# Designing a nanobody against a TACK-group nucleotidyl transferase domain

A tryptophan in a loop is the landmark of this site on a polymerase nucleotidyl transferase domain-containing protein from the TACK group. Around it lie acidic side chains, helices and a proline-glycine loop. The structures and binding effects described here were inferred by computation, not observed.

Target sequence: MEDAEIIRRRLRAREEAIRRVRSFAESLRGRYAVVLVGSYARGDFNVWSDVDVVVVGDFAGNPLERLKGIDAPPGFEIIPLTPAELVERALKRDPLALEVLSTGVVVRDDFGLVERLKALGFRR

Starting nanobody: EVQLVESGGGLVQPGGSLRLSCAASGRVFGIYPKGWYRQAPGKGRELVAGINLIVGFTGYADSVKGRFTISRDNAKNTLYLQMNSLRPEDTAVYYCAFDNKRFRRGNKKSKIYWGQGTLVTVSS

Folding the sequences together gives this model.
Amino acid sequence: MEDAEIIRRRLRAREEAIRRVRSFAESLRGRYAVVLVGSYARGDFNVWSDVDVVVVGDFAGNPLERLKGIDAPPGFEIIPLTPAELVERALKRDPLALEVLSTGVVVRDDFGLVERLKALGFRR
Amino acid sequence: EVQLVESGGGLVQPGGSLRLSCAASGRVFGIYPKGWYRQAPGKGRELVAGINLIVGFTGYADSVKGRFTISRDNAKNTLYLQMNSLRPEDTAVYYCAFDNKRFRRGNKKSKIYWGQGTLVTVSS
């Protein structure tokens, strides 16, 4: 198998993941930030990888309660955070927040939060 | 409950070809193709070929790359494995697998559904 063809197929799969995350983000009614993270964002996915998506919103309750209000596409793994939770994780240098600020692909940010956190010097 | 029925196994000479089929029936809503696995005598079950319909990506074990092709019939709930250039070490019981991971939401447990298996024997 030609290495160039393998690379091309991986790039198409990653672009499809991004396209699906963008479509999902557009379907959300209300105020949200949506960031693709994990292996598709980094490019090191395998065939079994979920599409990992951080959804920042003005949620109430615990993560399970938050997920009930989100109609996620098949194959997505949703990580629902409040804006305060994202900031707190960034302050603590939590790996998830660092992914959001570094390799994460931001498809929607109604808070302007990700850019502000990057500007303040938190790890990207 | 979902039922998975494999077919297409049999006895074949080295260098020959076989096409395995896996038909899904019953409660198929929310259940998606995952891939093909195999189990040789005295060994554990191993991945042969996987499929991710969400991003349009397929993956193969190194031992079968270039020889095996996973595919699906969109009009039917049928998963295929085309096996070419068969070798004696490909002798195994082959299992198809579907899962609910890509439809999973909240605290719903993921579950893998297995077929009964179909025997492939590659021998002179």
């Amino acid at each position: 198998m030609e290495d160039a063809e393998i690379i091309r197929r991986r790039l198409r799969a990653r672009e499809e993941a991004i396209r699906r995350v963008r479509s999902f983000a557009e379907s959300l009614r209300g105020r949200y930030a949506v960031v693709l993270v994990g292996s598709y964002a980094r490019g090191d996915f395998n065939v079994w990888s979920d599409v990992d998506v951080v959804v920042v919103g003005d949620f109430a309750g615990n993560p399970l309660e938050r997920l009930k209000g989100i109609d996620a596409p098949p194959g997505f793994e949703i990580i629902p955070l409040t804006p305060a939770e994202l900031v707190e994780r960034a302050l603590k240098r939590d790996p998830l927040a660092l992914e959001v600020l570094s390799t994460g692909v931001v498809v929607r940010d109604d808070f302007g939060l990700v850019e502000r956190l990057k500007a303040l010097g938190f790890r990207r | 409950e979902v039922q998975l029925v494999e077919s297409g196994g049999g006895l074949v000479q080295p260098g020959g070809s076989l096409r395995l089929s896996c038909a899904a029936s019953g409660r198929v809503f929310g259940i998606y193709p995952k891939g093909w696995y195999r189990q040789a005598p005295g060994k554990g079950r191993e991945l042969v070929a996987g499929i991710n319909l969400i991003v349009g990506f397929t993956g193969y074990a190194d031992s079968v790359k270039g020889r095996f092709t996973i595919s699906r019939d969109n009009a039917k709930n049928t998963l295929y494995l085309q096996m070419n250039s068969l070798r004696p070490e490909d002798t195994a019981v082959y299992y198809c697998a579907f899962d609910n991971k890509r439809f999973r939401r909240g605290n719903k447990k993921s579950k893998i559904y297995w077929g009964q298996g179909t025997l492939v024997t590659v021998s002179s």

Numbering runs sequentially along each chain, not by an antibody scheme. In the starting model, the binder's CDR2 lay against target Tyr40, Val47 and the first helix. Binder Lys34 and Leu47 met the target's landmark Trp48, while CDR3 arginines paired with target Asp50 and Asp71. Each candidate added binder mutations to the best design so far and was compared with it.

## 1. I54V and K101S

I54V with K101S left a weaker predicted binder. In CDR2, Ile54 had rested on target Pro74 and hydrogen-bonded through its backbone to target Arg20, while Lys101 in CDR3 only grazed the target. The candidate could not be placed reliably, so the cause was unclear. It was dropped.

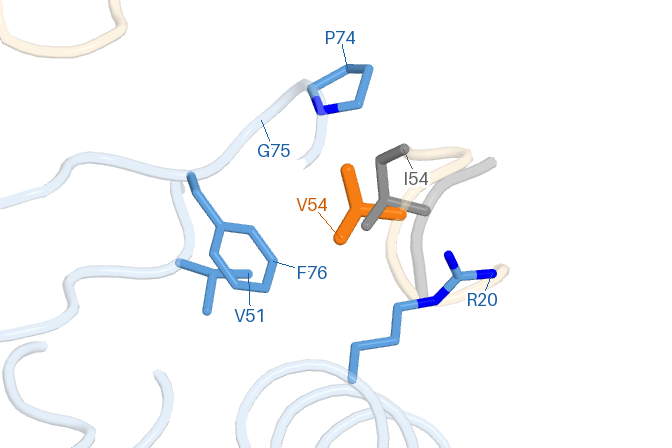
I54V near target Arg20 and Pro74, with the old side chain gray, the new one orange and target residues blue. In every panel, a dashed line is a polar contact in that particular model; the text follows the consensus of the predictions, so the two can differ.

## 2. P33A and V55T

P33A with V55T was annotated as affinity-enhancing in the prediction. In CDR1, Ala33 reached target Trp48, which proline had not. Thr55, similar in shape to valine, stayed against target Ala13, Glu16, Ala17 and Tyr40 and added a hydrogen bond to that tyrosine. Either change could have helped, and both were kept.

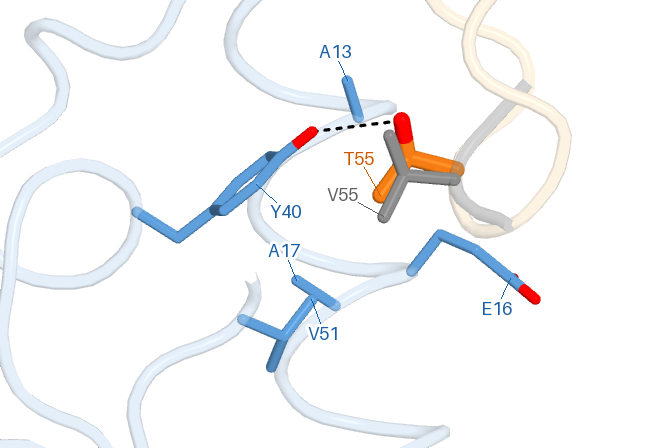
V55T among target Ala13, Glu16, Ala17 and Tyr40.

## 3. Y32N and D99R

With Y32N and D99R applied, predicted binding was enhanced. Asn32 stayed against target Pro74 and Gly75 but gave up the tyrosine's hydrogen bond to the target Trp48 backbone. In CDR3, Arg99 bonded to that backbone, kept the aspartate's contact with Trp48 and formed a salt bridge with target Asp50. Reversing the charge plausibly suited this acidic patch. Both mutations were carried forward.

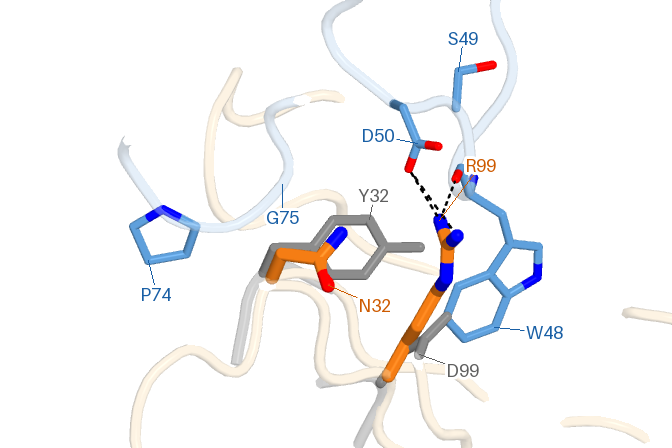
Y32N and D99R near target Trp48, Asp50, Pro74 and Gly75.

## 4. K34V and T58I

K34V with T58I gave a stronger predicted binder, and both were retained. Valine at CDR1 position 34 only brushed target Val47 and Trp48, as lysine had by then, and CDR2 position 58 made no lasting contact either way. The contacts did not explain the gain.

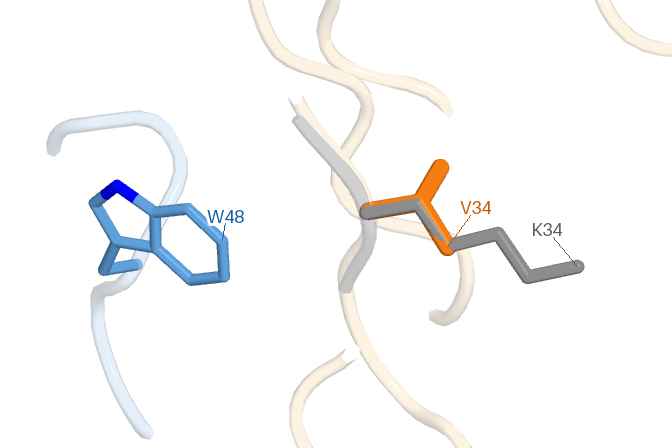
K34V beside target Trp48.

## 5. K101S and I112E

K101S with I112E was computed to be roughly affinity-neutral and was not adopted. Lys101 now had salt bridges to target Asp50 and Glu77. Serine replaced them with a hydrogen bond to Asp50 and kept the backbone bond to target Gly75. Binder Lys108 paired with Asp50, perhaps compensating. CDR3 position 112 stayed out of contact.

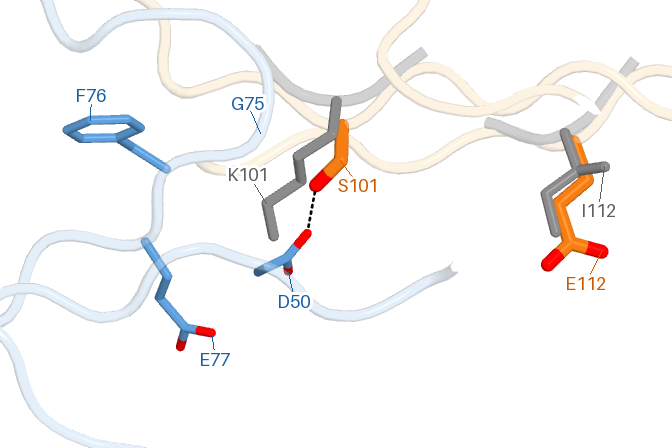
K101S and I112E, with target Asp50, Gly75 and Glu77.

## 6. G59L and R104Y

With G59L and R104Y applied, modelled binding was about maintained. CDR2 position 59 only skimmed target Val47 as either residue. In CDR3, Tyr104 lay against target Asp71 in place of the arginine's salt bridge, suggesting that this ion pair was dispensable. The best design so far stood.

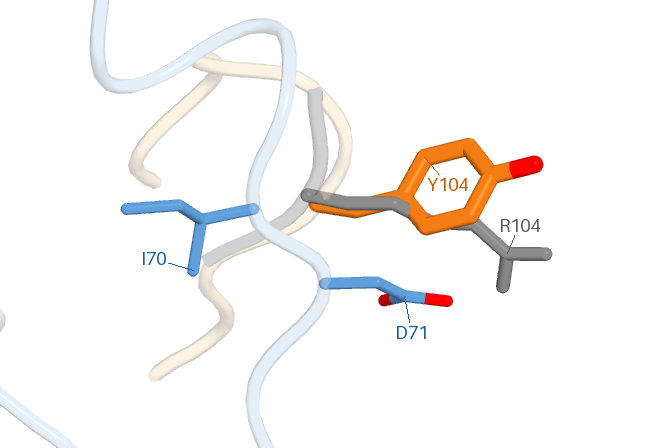
R104Y beside target Ile70 and Asp71.

## 7. R99T and R105I

R99T with R105I left a far weaker predicted binder and was discarded. Short, uncharged Thr99 still touched target Trp48 but lost the bond to its backbone and the salt bridge to target Asp50. In CDR3, Ile105 met target Pro63 and Leu64 instead of bonding backbone to backbone with target Ile70. Binder Lys101 also let go of target Gly75 and Glu77, so the disturbance seemed to spread along the loop.

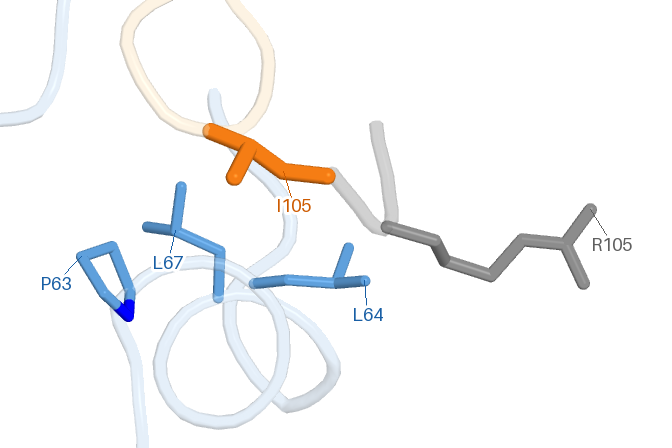
R105I near target Pro63, Leu64 and Leu67, with the old binder laid onto the new pose.

## 8. G50S and T55N

G50S with T55N was predicted to reduce affinity sharply, and no trustworthy complex emerged. In CDR2, Gly50 had lain at the edge of target Val47, and Thr55 had fitted against target Ala13, Ala17 and Tyr40. Either larger side chain may have crowded its surroundings. Neither was kept.

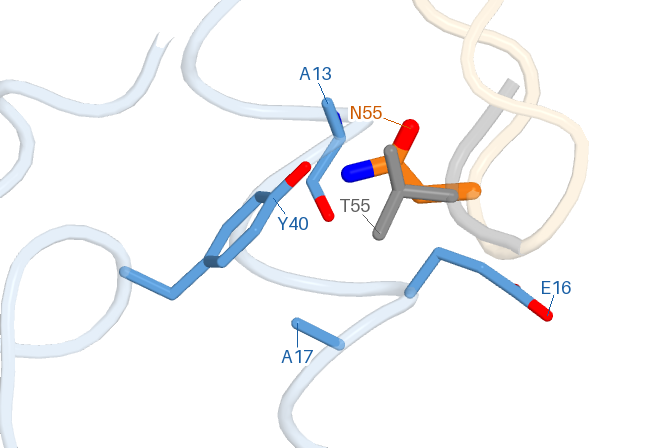
T55N near target Ala13, Ala17 and Tyr40, with the variant laid onto the earlier design's pose.

## 9. V34P and N52S

With V34P and N52S applied, computed binding was greatly reduced, and the pair was dropped. In CDR2, Asn52 had hydrogen-bonded to target Tyr40 and the backbone of target Val47 and Ser49. Serine, probably too short, kept none of these bonds. Pro34 lost valine's faint contact and may also have strained the binder's backbone.

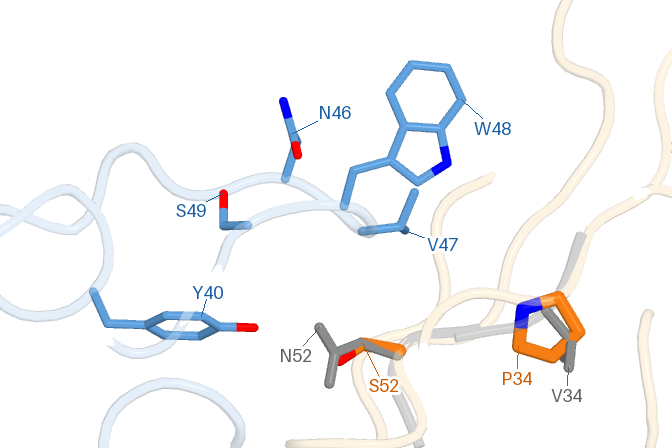
N52S and V34P near target Tyr40, Val47, Trp48 and Ser49.

## 10. N52I and T55S

N52I with T55S produced a much weaker predicted binder with no dependable pose, and was set aside. An isoleucine side chain could not supply Asn52's hydrogen bonds. Serine retained a hydroxyl but lacked threonine's methyl, which may have helped fill the space by target Ala13 and Ala17.

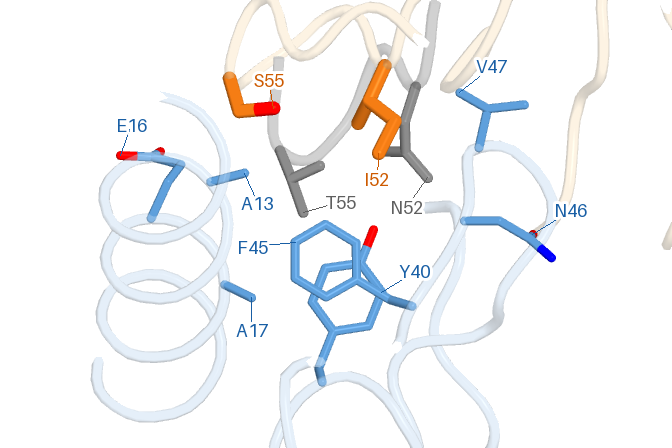
N52I and T55S near target Ala13, Ala17, Tyr40 and Val47.

## 11. A33P and L53Y

A33P with L53Y was annotated as strongly affinity-reducing in the prediction and was not kept. Restoring proline removed position 33's contact with target Trp48, consistent with alanine having helped earlier. In CDR2, Tyr53 exchanged a glancing contact with target Arg20 for equally faint ones with target Pro74 and Gly75. Binder Ile54 came off Pro74, so the bulky ring may have contributed too.

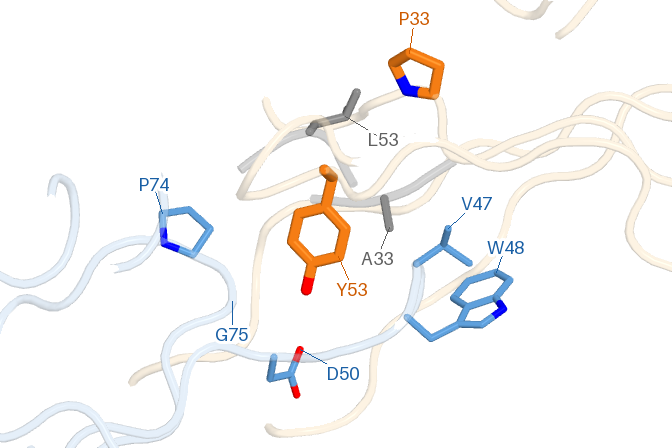
L53Y and A33P near target Trp48, Pro74 and Gly75.

## 12. N32G and F103T

With N32G and F103T applied, predicted binding was reduced. In CDR3, Phe103 had nestled against target Leu67, Ala72 and Ile78, a hydrophobic patch that threonine seemed too small to reach. Gly32 lost target Pro74 and Gly75, and binder Arg99 lost its salt bridge to target Asp50. The candidate was dropped.

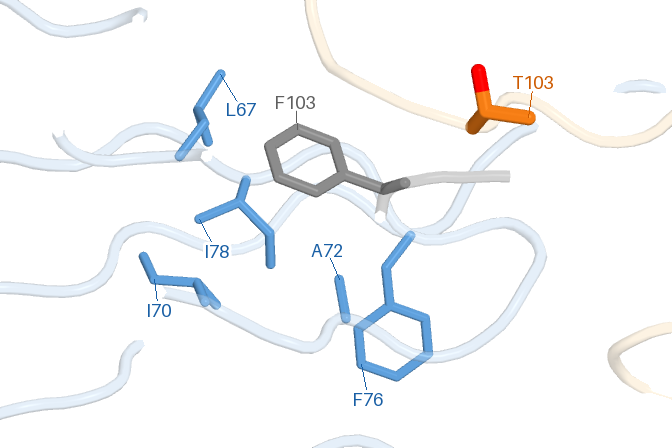
F103T near target Leu67, Ala72 and Ile78.

## 13. G35L and L53G

G35L with L53G left a far weaker predicted binder and was discarded. In CDR1, Leu35 pressed against target Trp48, which glycine had only grazed, but binder Ala33 lost its contact there, perhaps through crowding. Position 53 remained marginal to target Arg20, although glycine may have loosened CDR2: neighbouring Ile54 no longer leaned on that arginine.

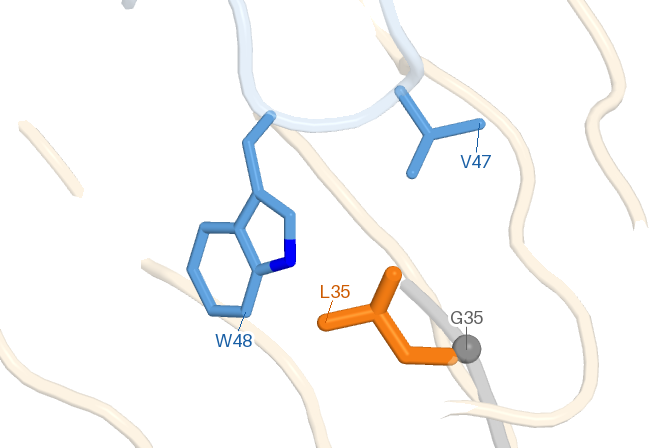
G35L beside target Val47 and Trp48.

## 14. N52F and F103D

N52F with F103D was computed to lower affinity steeply, gave no credible pose and was abandoned. Phenylalanine put a large nonpolar ring where Asn52 had made hydrogen bonds, while aspartate put a charge where Phe103 had met the target's hydrophobic patch. Either mismatch might have sufficed.

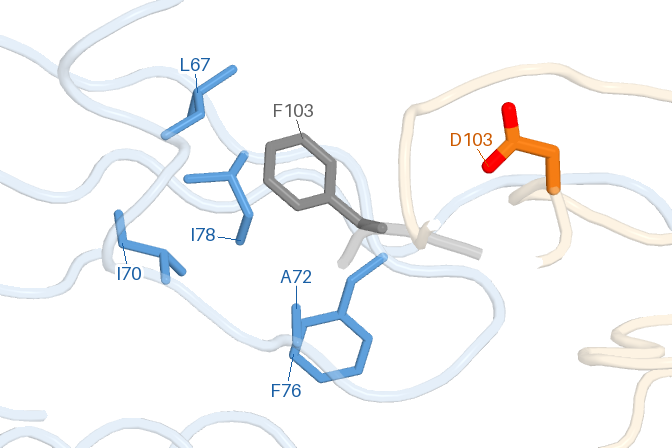
F103D near target Leu67, Ala72 and Ile78, with the variant laid onto the earlier design's pose.

## 15. K101E and G106N

With K101E and G106N applied, predicted binding was roughly maintained, so neither was adopted. Glu101 lost the salt bridges and sat near like-charged target Asp50, though it still hydrogen-bonded to the target Gly75 backbone. In CDR3, Asn106 lost glycine's backbone bond to target Leu67. The contacts did not account for this tolerance, but as with K101S, a positive charge at 101 appeared optional.

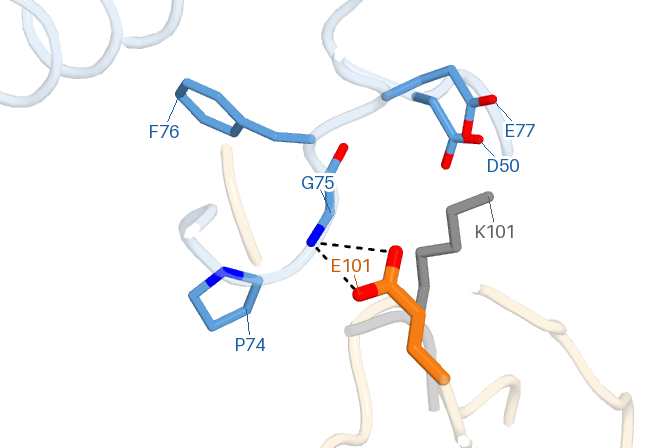
K101E near target Asp50, Gly75 and Glu77.

## 16. F103Y and R104V

F103Y with R104V made a stronger predicted binder, and both were kept. Tyr103 preserved the ring's contacts with target Leu67, Ala72 and Ile78 and hydrogen-bonded to the Ile78 backbone, while the backbone bond to Ala72 was lost. Val104 gave up target Asp71 altogether. The added hydroxyl was a plausible source of the gain, though it was never tested alone.

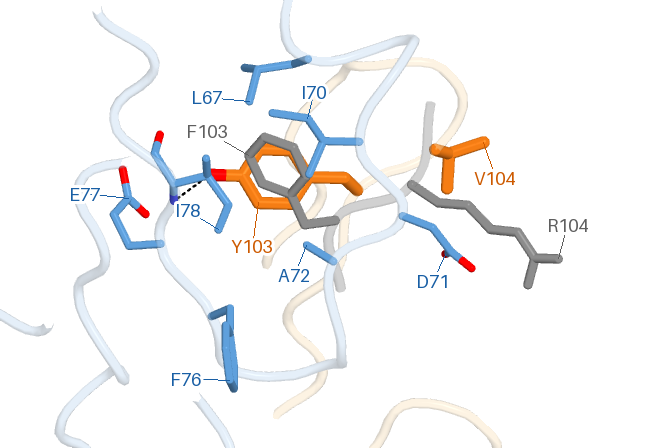
F103Y and R104V near target Leu67, Asp71, Ala72 and Ile78.

## The final design

Candidate 16 was the best overall, with a confidently modelled interface and far stronger predicted binding than the start. It carried Y32N, P33A, K34V, V55T, T58I, D99R, F103Y and R104V.

Final sequence: EVQLVESGGGLVQPGGSLRLSCAASGRVFGINAVGWYRQAPGKGRELVAGINLITGFIGYADSVKGRFTISRDNAKNTLYLQMNSLRPEDTAVYYCAFRNKRYVRGNKKSKIYWGQGTLVTVSS

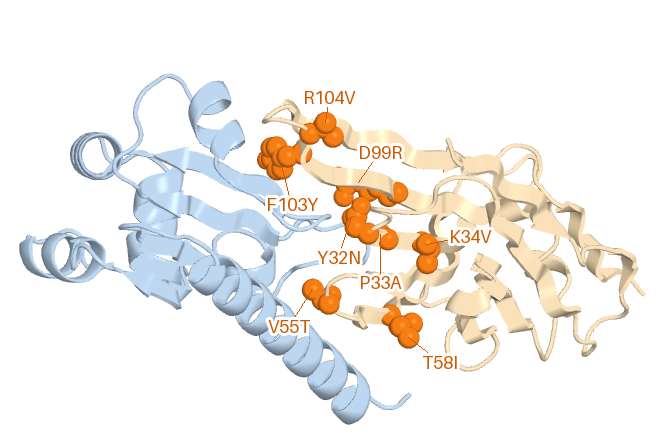
The whole final complex, target pale blue and binder pale orange, with side chains that differ from the start as orange spheres.

## What the predictions favored

Mutations always came in pairs, so preferences at single positions remained inferences. Around target Trp48, the predictions favored a small alanine at binder position 33 and a long, positive arginine at 99 that also reached target Asp50. Near target Tyr40, they favored hydrogen bonding from binder Asn52 and Thr55, with binder Ile54 against target Pro74 and binder Phe57 against target Ala13, Phe45 and Val47. The patch of target Leu67, Ala72 and Ile78 suited an aromatic ring at binder position 103, with tyrosine in the best design.

Salt bridges from binder positions 101 and 104 appeared expendable. The changes to avoid, judging by the weaker predicted binders, were replacing Asn52 or Thr55, shortening Arg99, putting a small or charged residue at 103, introducing proline at 33 or 34, and enlarging Gly35 or Gly50.